# Side-chain substitutions in a minibinder against a DUF4279 domain

The surface covered by the binder comprised one face of a β-sheet, an adjoining polar loop and the C-terminal tail of the target, a DUF4279 domain-containing protein from Actinomycetes. The binder was a 92-residue miniprotein with four strands and two helices. All structures were modeled, and their implications for binding were computed estimates, untested by experiment.

Target sequence: MPEDVTVDAFEPSTKWSAGSILITSRTVSPDEISERLRLLPDEQFERGSLTSPRNPSSARRDSNLWARKSGLGSDADLAEHVGALVQLVTGCRDELRLLSVDCDLKLFLGFSSDNGQGGCVLPAPLLAEIGALGFDVVFDLYHPPEVSGAWTW

Starting binder sequence: MKDFQITIEPESDDEATLDAVLDDDGETVEIVIVGPDGLTTTVSIDVDADDPEEVLEALKEQAEDVLERVGPSMPPSHRRVLERFARELLGL

The predicted pose of the binder on its target:
Amino acid sequence: MPEDVTVDAFEPSTKWSAGSILITSRTVSPDEISERLRLLPDEQFERGSLTSPRNPSSARRDSNLWARKSGLGSDADLAEHVGALVQLVTGCRDELRLLSVDCDLKLFLGFSSDNGQGGCVLPAPLLAEIGALGFDVVFDLYHPPEVSGAWTW
Amino acid sequence: MKDFQITIEPESDDEATLDAVLDDDGETVEIVIVGPDGLTTTVSIDVDADDPEEVLEALKEQAEDVLERVGPSMPPSHRRVLERFARELLGL
Repeated sequence: MPEDVTVDAFEPSTKWSAGSILITSRTVSPDEISERLRLLPDEQFERGSLTSPRNPSSARRDSNLWARKSGLGSDADLAEHVGALVQLVTGCRDELRLLSVDCDLKLFLGFSSDNGQGGCVLPAPLLAEIGALGFDVVFDLYHPPEVSGAWTW
Repeated sequence: MKDFQITIEPESDDEATLDAVLDDDGETVEIVIVGPDGLTTTVSIDVDADDPEEVLEALKEQAEDVLERVGPSMPPSHRRVLERFARELLGL
């Protein structure tokens, strides 16, 4: 039974999706963000830290950064990434509102497709919740133009 | 050998930076990629080399395998700068 059309090997696939909550601030520390949201980040950086710690000539970060990833794989649909991120913070609406005074709140969404075309559906209730939580949505879009049949970058 | 470093600077705000630095032991090149969002991808390449020419040779030998191993899982901005790094290593 050839039901197996696995993408991992050679289907050029298809789509690549990722999502993160990003919170940045020039004044509110990542530890304070974690404490107020009662969530741990996947990555955090402090304002003034080196972007490449082993290179003292590297740029220094202008802001504190707190980031939590969706936890889903790149083969999950972009809307699934968004839904997972919203679910992580749906109980934190009041705290996010307070944080937004001194922080920027973003959902940072990555998307790529093998034919240079694609998209997703963000259902209206999900969009409404994103707005109510106070998040901007950022799309980071890249595609291999006109390449569809090979693993190339 | 302590001085091996390659840096790729972004040409626009939506590009990532890449910094490749040999560790203190001379055994591993650590590649740090920082996206326009400030998030990072760190890639380690085992080089076990005695001088900068050997480091560079080891990176060239591994470039394709590294891209295959880590590229699919990283943000597009990070993948693009890693692809540029690989092309410049291979002279493409």

In the starting model, binder strands 2 and 3 lay against the target loop running from T51 to N55. Strand 4 met the target's sheet around E43, and the helices reached target W16, Y142 and W153. Each trial introduced one or more substitutions into the incumbent, the best design up to that point.

## The D140 patch, the T51–N55 loop and W16

In trial 1, incorporating D14R was predicted to boost affinity. The aspartate, in a binder loop, had made no persistent contact, whereas the arginine formed a salt bridge with target D140. A long, positive side chain was a plausible match for this acidic residue. Binder S77 also moved its hydrogen bond from target D140 to Y142, and binder P75 settled against target W16. D14R was carried forward.

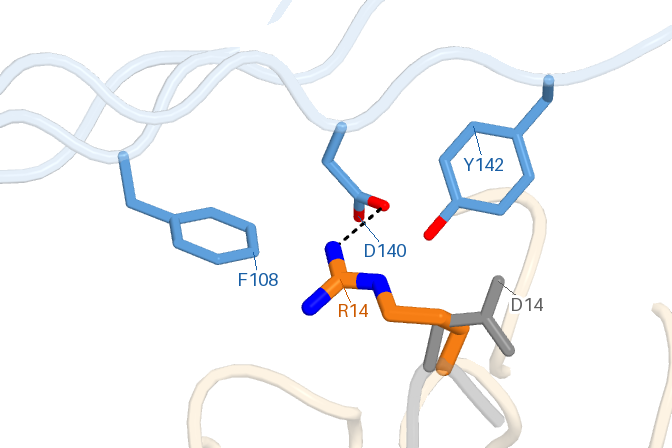
D14R beside target F108, D140 and Y142, with the old side chain in gray, the new one in orange and target residues in blue. Each close-up shows one of several predicted models, with close polar atoms joined by dashes; some don't hold up in repeat predictions, and the text doesn't count them.

Carrying V21I+V32F+E83A in trial 2, the modeled complex appeared more stable than the incumbent. On strand 2, isoleucine extended the valine's contact with target R54 to include N55. On strand 3, phenylalanine rested on target S52 and P53, where valine had only grazed the loop. On helix 2, alanine met target W151, while glutamate had had no regular partner. Added nonpolar contact probably helped, although the individual contributions could not be separated. All three substitutions were kept.

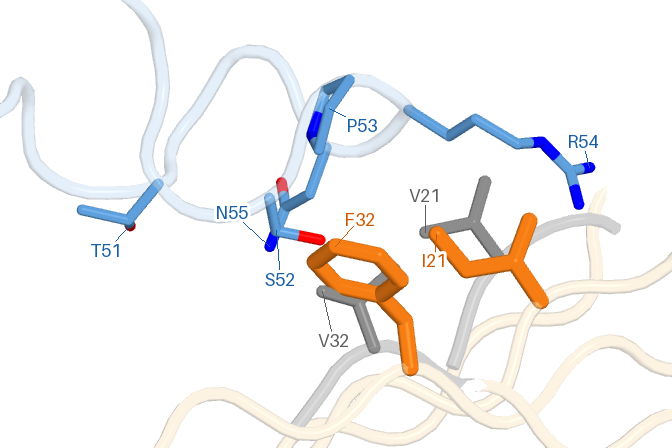
V21I and V32F with target T51, S52, P53, R54 and N55.

Once M74L was in the sequence in trial 3, predicted affinity was essentially unchanged. The methionine, in the loop between the helices, had formed a backbone hydrogen bond to target W16; the leucine merely brushed target S74. Binder R14 exchanged its salt bridge for a backbone hydrogen bond to target Y142, and binder P76 met target G110. These gains and losses may have balanced, and the incumbent stood.

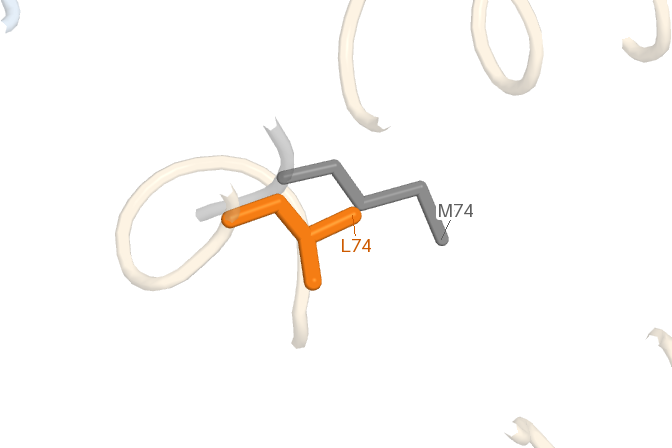
M74L, with no target residue near enough to be drawn.

## Strand 4 and the target's sheet

With L39I+T40E+L82K in trial 4, the binder was predicted to bind far less tightly. No reliable bound arrangement emerged, so only the former contacts could be examined. On strand 4, L39 had lain against target L22, E43 and A67, while T40 had hydrogen-bonded to E43 and rested on F45. On helix 2, L82 had touched target W153. A glutamate beside E43 risked repulsion and a lysine beside the tryptophan risked burying a charge, but no single cause was established. The variant was discarded.

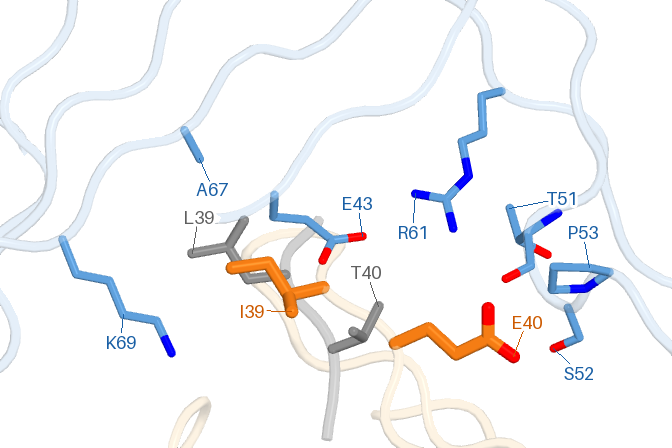
L39I and T40E with target residues including E43, R61, A67 and K69.

Given L39K alone in trial 5, the binder was expected to bind the target far worse. Lysine left the leucine's site among target L22, E43 and A67 and lay against F45 instead. The neighboring binder T40 also lost its hydrogen bonds to target E43. Evidently the nearby glutamate did not make this a good place for a positive charge; the site seemed to need a nonpolar side chain that fitted it and held strand 4 in position. Leucine was retained.

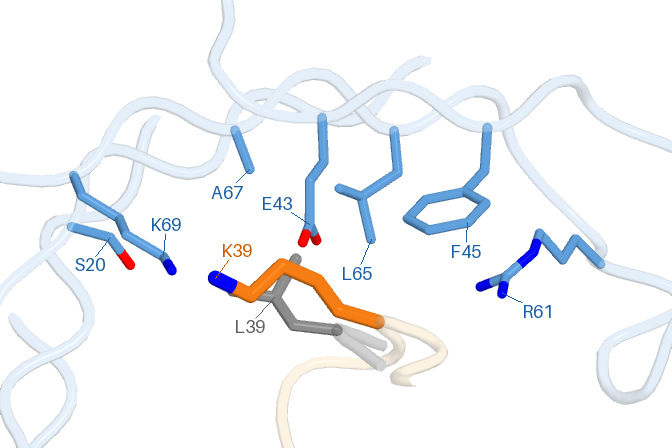
L39K with target residues including E43, F45, L65 and A67.

For the G38L variant of trial 6, the computed strength of binding shrank. The backbone hydrogen bond from this strand 4 position to target R61 survived, but the added side chain found no steady partner. Binder L39 lost contact with target A67, and binder Q5 lost its hydrogen bond to N55. Glycine's small size or backbone freedom may have helped seat the strand, and it stayed in place.

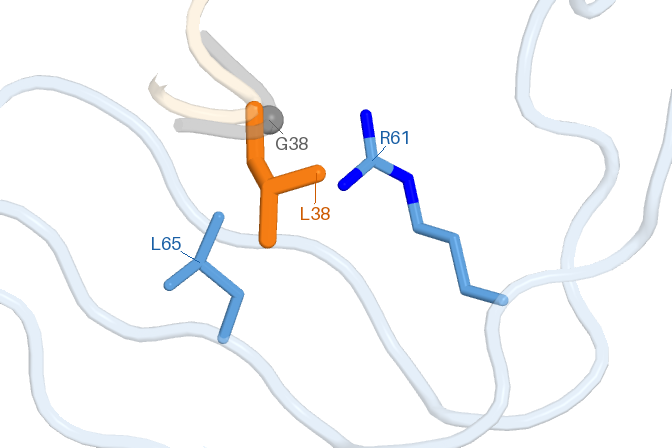
G38L beside target R61 and L65.

## Helix 2 and the binder's strands

In trial 7, incorporating R87K was not predicted to alter affinity appreciably. Arginine and lysine alike made only glancing contact from helix 2 to target W151. The exchange preserved both a positive charge and a long, flexible chain, which probably explained the tolerance. The incumbent was not replaced.

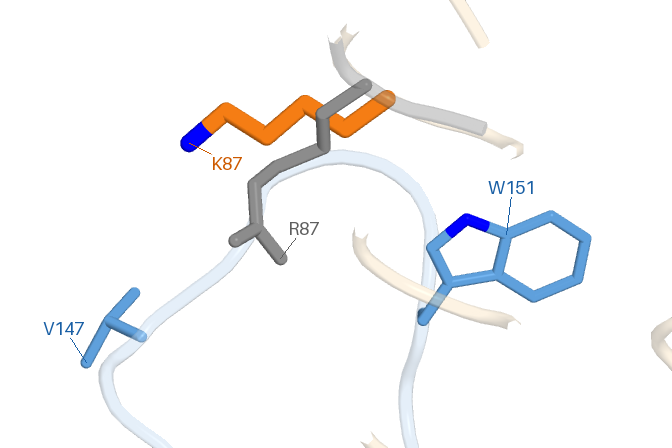
R87K near target V147 and W151.

Carrying R14H+L39H+R79Q in trial 8, the modeled complex appeared far less stable than the incumbent. H14 touched and hydrogen-bonded to target D140 but lacked the salt bridge. H39 hydrogen-bonded to target S20 and contacted E43, A67 and K69, losing L22. On helix 2, Q79 lay against target W151 where arginine had met W153. Binder G38 also lost its bond to target R61. A polar residue at 39 was a likely contributor, given trial 5, though it was not isolated here. None of the three was kept.

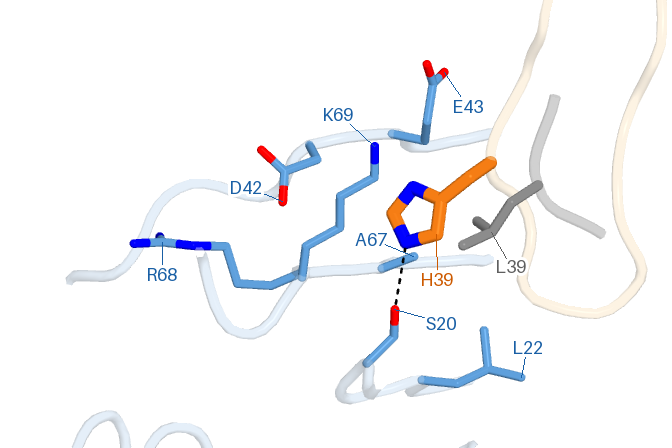
L39H with target residues including S20, L22, E43, A67 and K69.

Once I21Y+L39W+R87Y was in the sequence in trial 9, predicted affinity was far lower. The binder could not be placed on the target with confidence. Large aromatics had replaced residues that contacted target R54 and N55 from position 21, occupied the site beside target L22 and A67 from position 39, and skimmed target W151 from position 87. Crowding was conceivable, particularly at 39, but could not be shown. The incumbent remained.

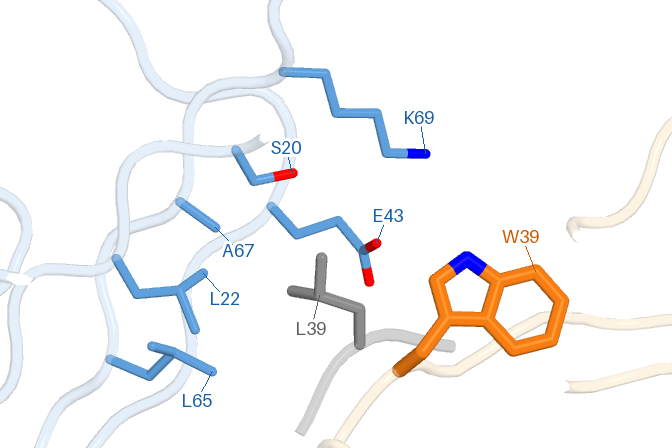
L39W, laid onto the earlier design's pose, with target S20, L22, E43, L65, A67 and K69.

With I21D+D37F+T40K in trial 10, the binder was predicted to bind far less tightly, and no dependable pose was obtained. The substitutions removed the isoleucine that lay on target R54 and N55, enlarged the loop residue facing target F108, and replaced the threonine bonded to target E43. Aspartate near R54 and lysine near E43 looked complementary in charge, yet the combination was rejected. Lost fit may have outweighed any attraction.

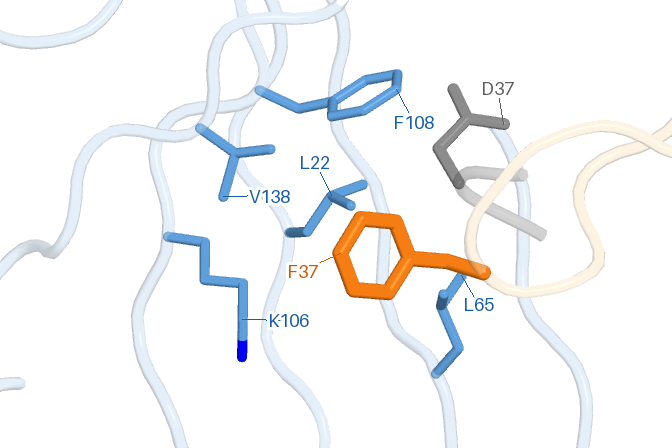
D37F with target L22, L65, K106, F108 and V138.

## Around S52, F108 and N55

Given T17F+D37A+M74L in trial 11, the binder was expected to bind the target better. On strand 2, phenylalanine rested on target S52, whereas threonine had made no lasting contact. A37 kept the contact with target F108 while removing a charge from beside its ring, and L74 only skimmed target W16. Elsewhere, binder V34 met target T51, S77 regained its bond to Y142, and the L92 backbone bonded to W151, although L39 lost A67. Since M74L alone had been neutral, T17F, D37A or both were the likelier source of the gain. The variant became the incumbent.

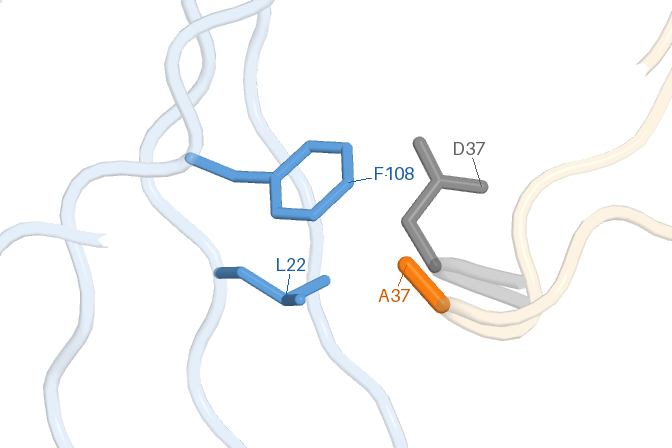
D37A beside target L22 and F108.

For the G38F+L39A+R87D variant of trial 12, the computed strength of binding shrank sharply. F38 spread across target S20, L22, E43, L65, A67 and F108 but lacked glycine's backbone bond to R61. A39 scarcely reached target E43, and D87 lost the contact that arginine had by then made with target W151. Binder T40 also came off target F45, and binder E64 and E68 off W151. Filling the site from the neighboring position thus did not suffice in this combination, which was discarded.

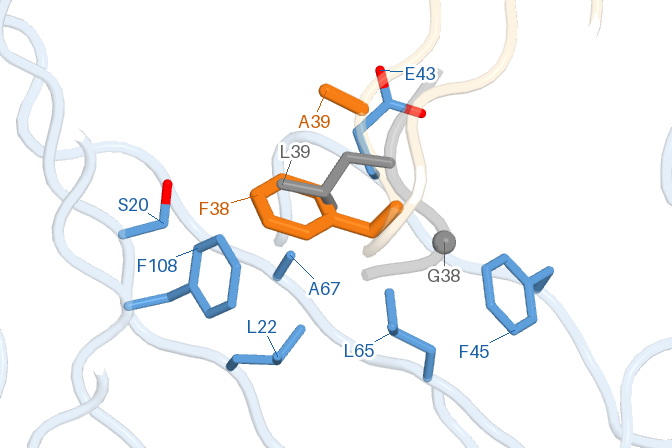
G38F and L39A with target S20, L22, E43, F45, L65, A67 and F108.

In trial 13, incorporating Q5I was predicted to leave affinity about the same. Isoleucine, on strand 1, made firmer contact with target N55 than glutamine had, and binder R79 gained a hydrogen bond to target S112. The bonds from binder S77 to target Y142 and from L92 to W151 were lost, perhaps offsetting these gains. Glutamine was retained.

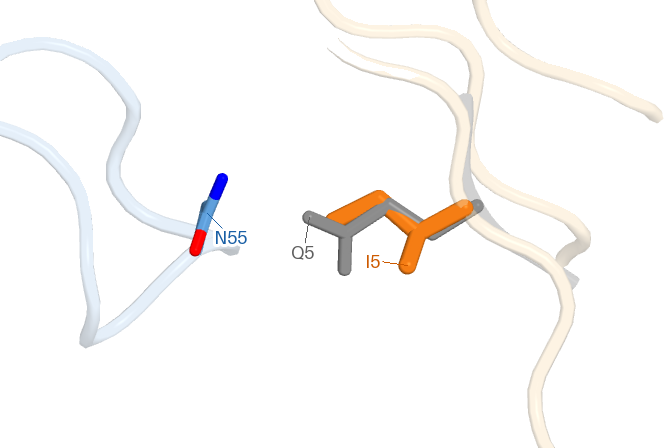
Q5I beside target N55.

Carrying Q5S+L22Q+G71Q in trial 14, the complex was predicted to be far less stable than the incumbent, and its geometry could not be assigned reliably. Binder Q5 had barely reached target N55, and G71, on helix 1, had barely reached target W153. Binder L22, on strand 2, had bonded to target R54 through its backbone, which glutamine could also have done. The contacts therefore did not explain the result, and disruption of the binder's own fold was only a possibility. The substitutions were dropped.

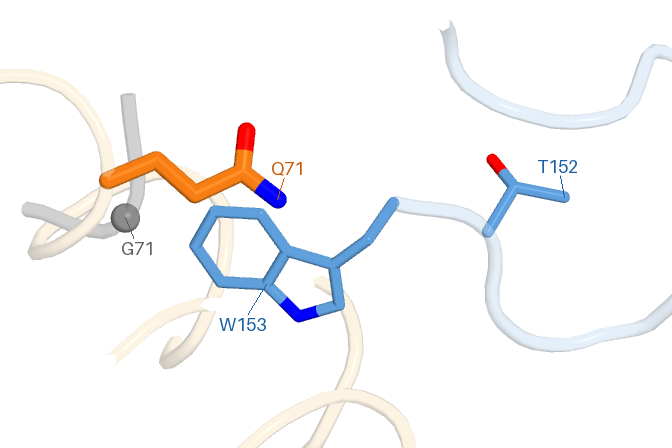
G71Q near target T152 and W153.

## Strands 3 and 4 and the binder's C-terminus

Once F32W+A37N+L92E was in the sequence in trial 15, predicted affinity was roughly unchanged. W32 preserved the contacts with target S52 and P53 and added a hydrogen bond to the T51 backbone. N37, like alanine, lay against target F108. The terminal E92 lost its hold on target W151, as did binder E64 and E68. A gain at the loop may have cancelled a loss at the tail, and the incumbent stood.

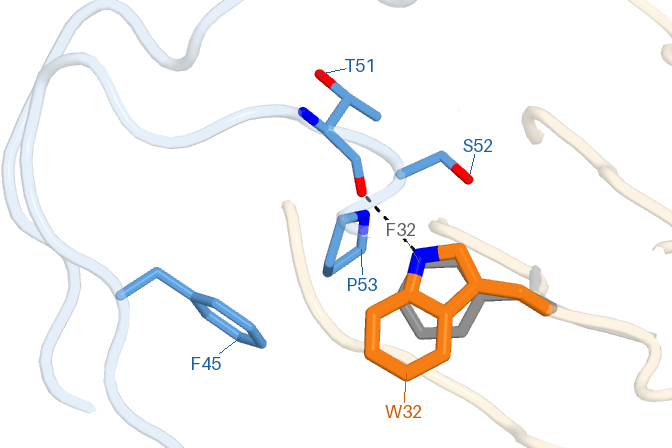
F32W with target F45, T51, S52 and P53.

With S44D in trial 16, the binder was predicted to bind about as tightly. Neither side chain at this strand 4 position engaged the target consistently, so the added charge presumably lay outside the interface. Binder S77 lost its bond to target Y142 without evident cost. The substitution was not adopted.

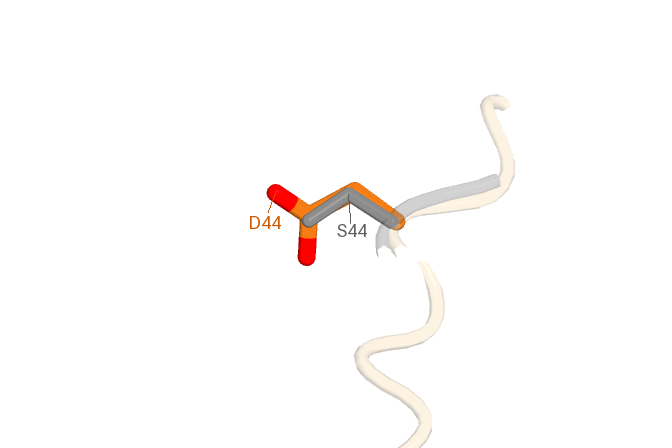
S44D, with no target residue close enough to be shown.

Given T42S in trial 17, the binder was expected to bind no differently. This strand 4 position also lacked a steady partner before and after, so the missing methyl group probably mattered little. The bond from binder S77 to target Y142 again disappeared, and the incumbent was kept.

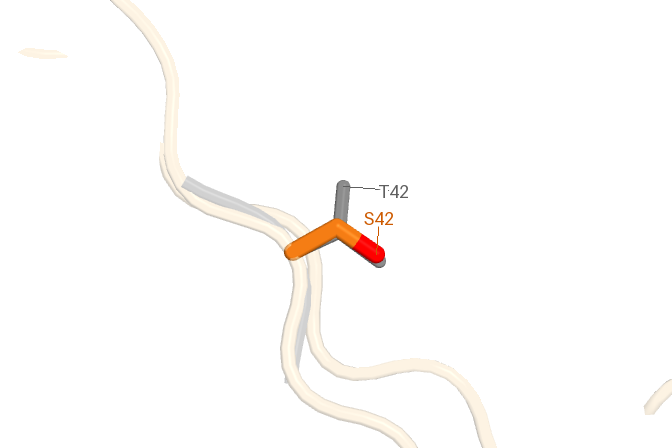
T42S, with no target residue within drawing range.

## The interface as a whole

The best design was that of trial 11, which differed from the start by D14R+T17F+V21I+V32F+D37A+M74L+E83A. Its interface was modeled with confidence, and it was predicted to bind far better than the starting design.

Final binder sequence: MKDFQITIEPESDREAFLDAILDDDGETVEIFIVGPAGLTTTVSIDVDADDPEEVLEALKEQAEDVLERVGPSLPPSHRRVLARFARELLGL

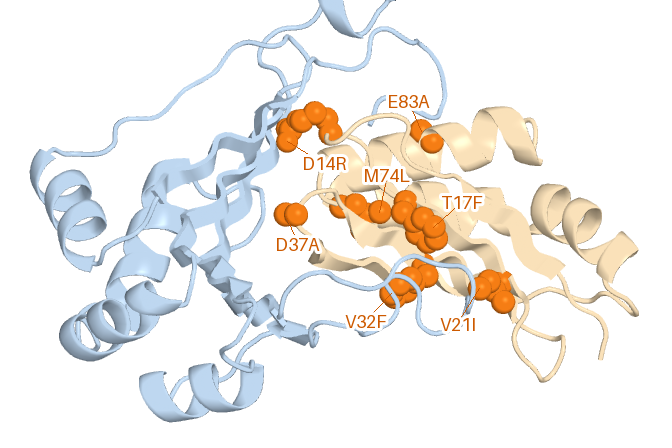
The final complex, with the target in pale blue, the binder in pale orange and the side chains that differ from the start as orange spheres.

Against the target's sheet, the predictions favored glycine at binder position 38, leucine at 39 and threonine at 40, together engaging target R61, E43 and F45. Every variant that altered this segment fared worse. Lysine at 39 and leucine at 38 were unfavorable on their own, whereas the evidence for T40 came only from combined substitutions. Next to this segment, alanine or asparagine at 37 was accommodated against target F108.

Along the target's T51–N55 loop, the predictions favored aromatic residues at binder positions 17 and 32 and isoleucine at 21, although each was introduced with other substitutions. Binder D19 supplied hydrogen bonds to this loop, and D23 and E30 paired with target R54. Opposite target D140, arginine at 14 gave the only improvement traced to a single substitution.

Binder P75 and P76 covered target W16, while largely nonpolar contacts from the helices and C-terminus, including L67, L82, A83 and L92, held target W151 and W153. Positions 5, 42, 44, 74 and 87 tolerated the single substitutions tried. The predictions argued chiefly against adding bulk at 38, replacing the leucine at 39, and sacrificing a well-fitted side chain merely to bring opposite charges together.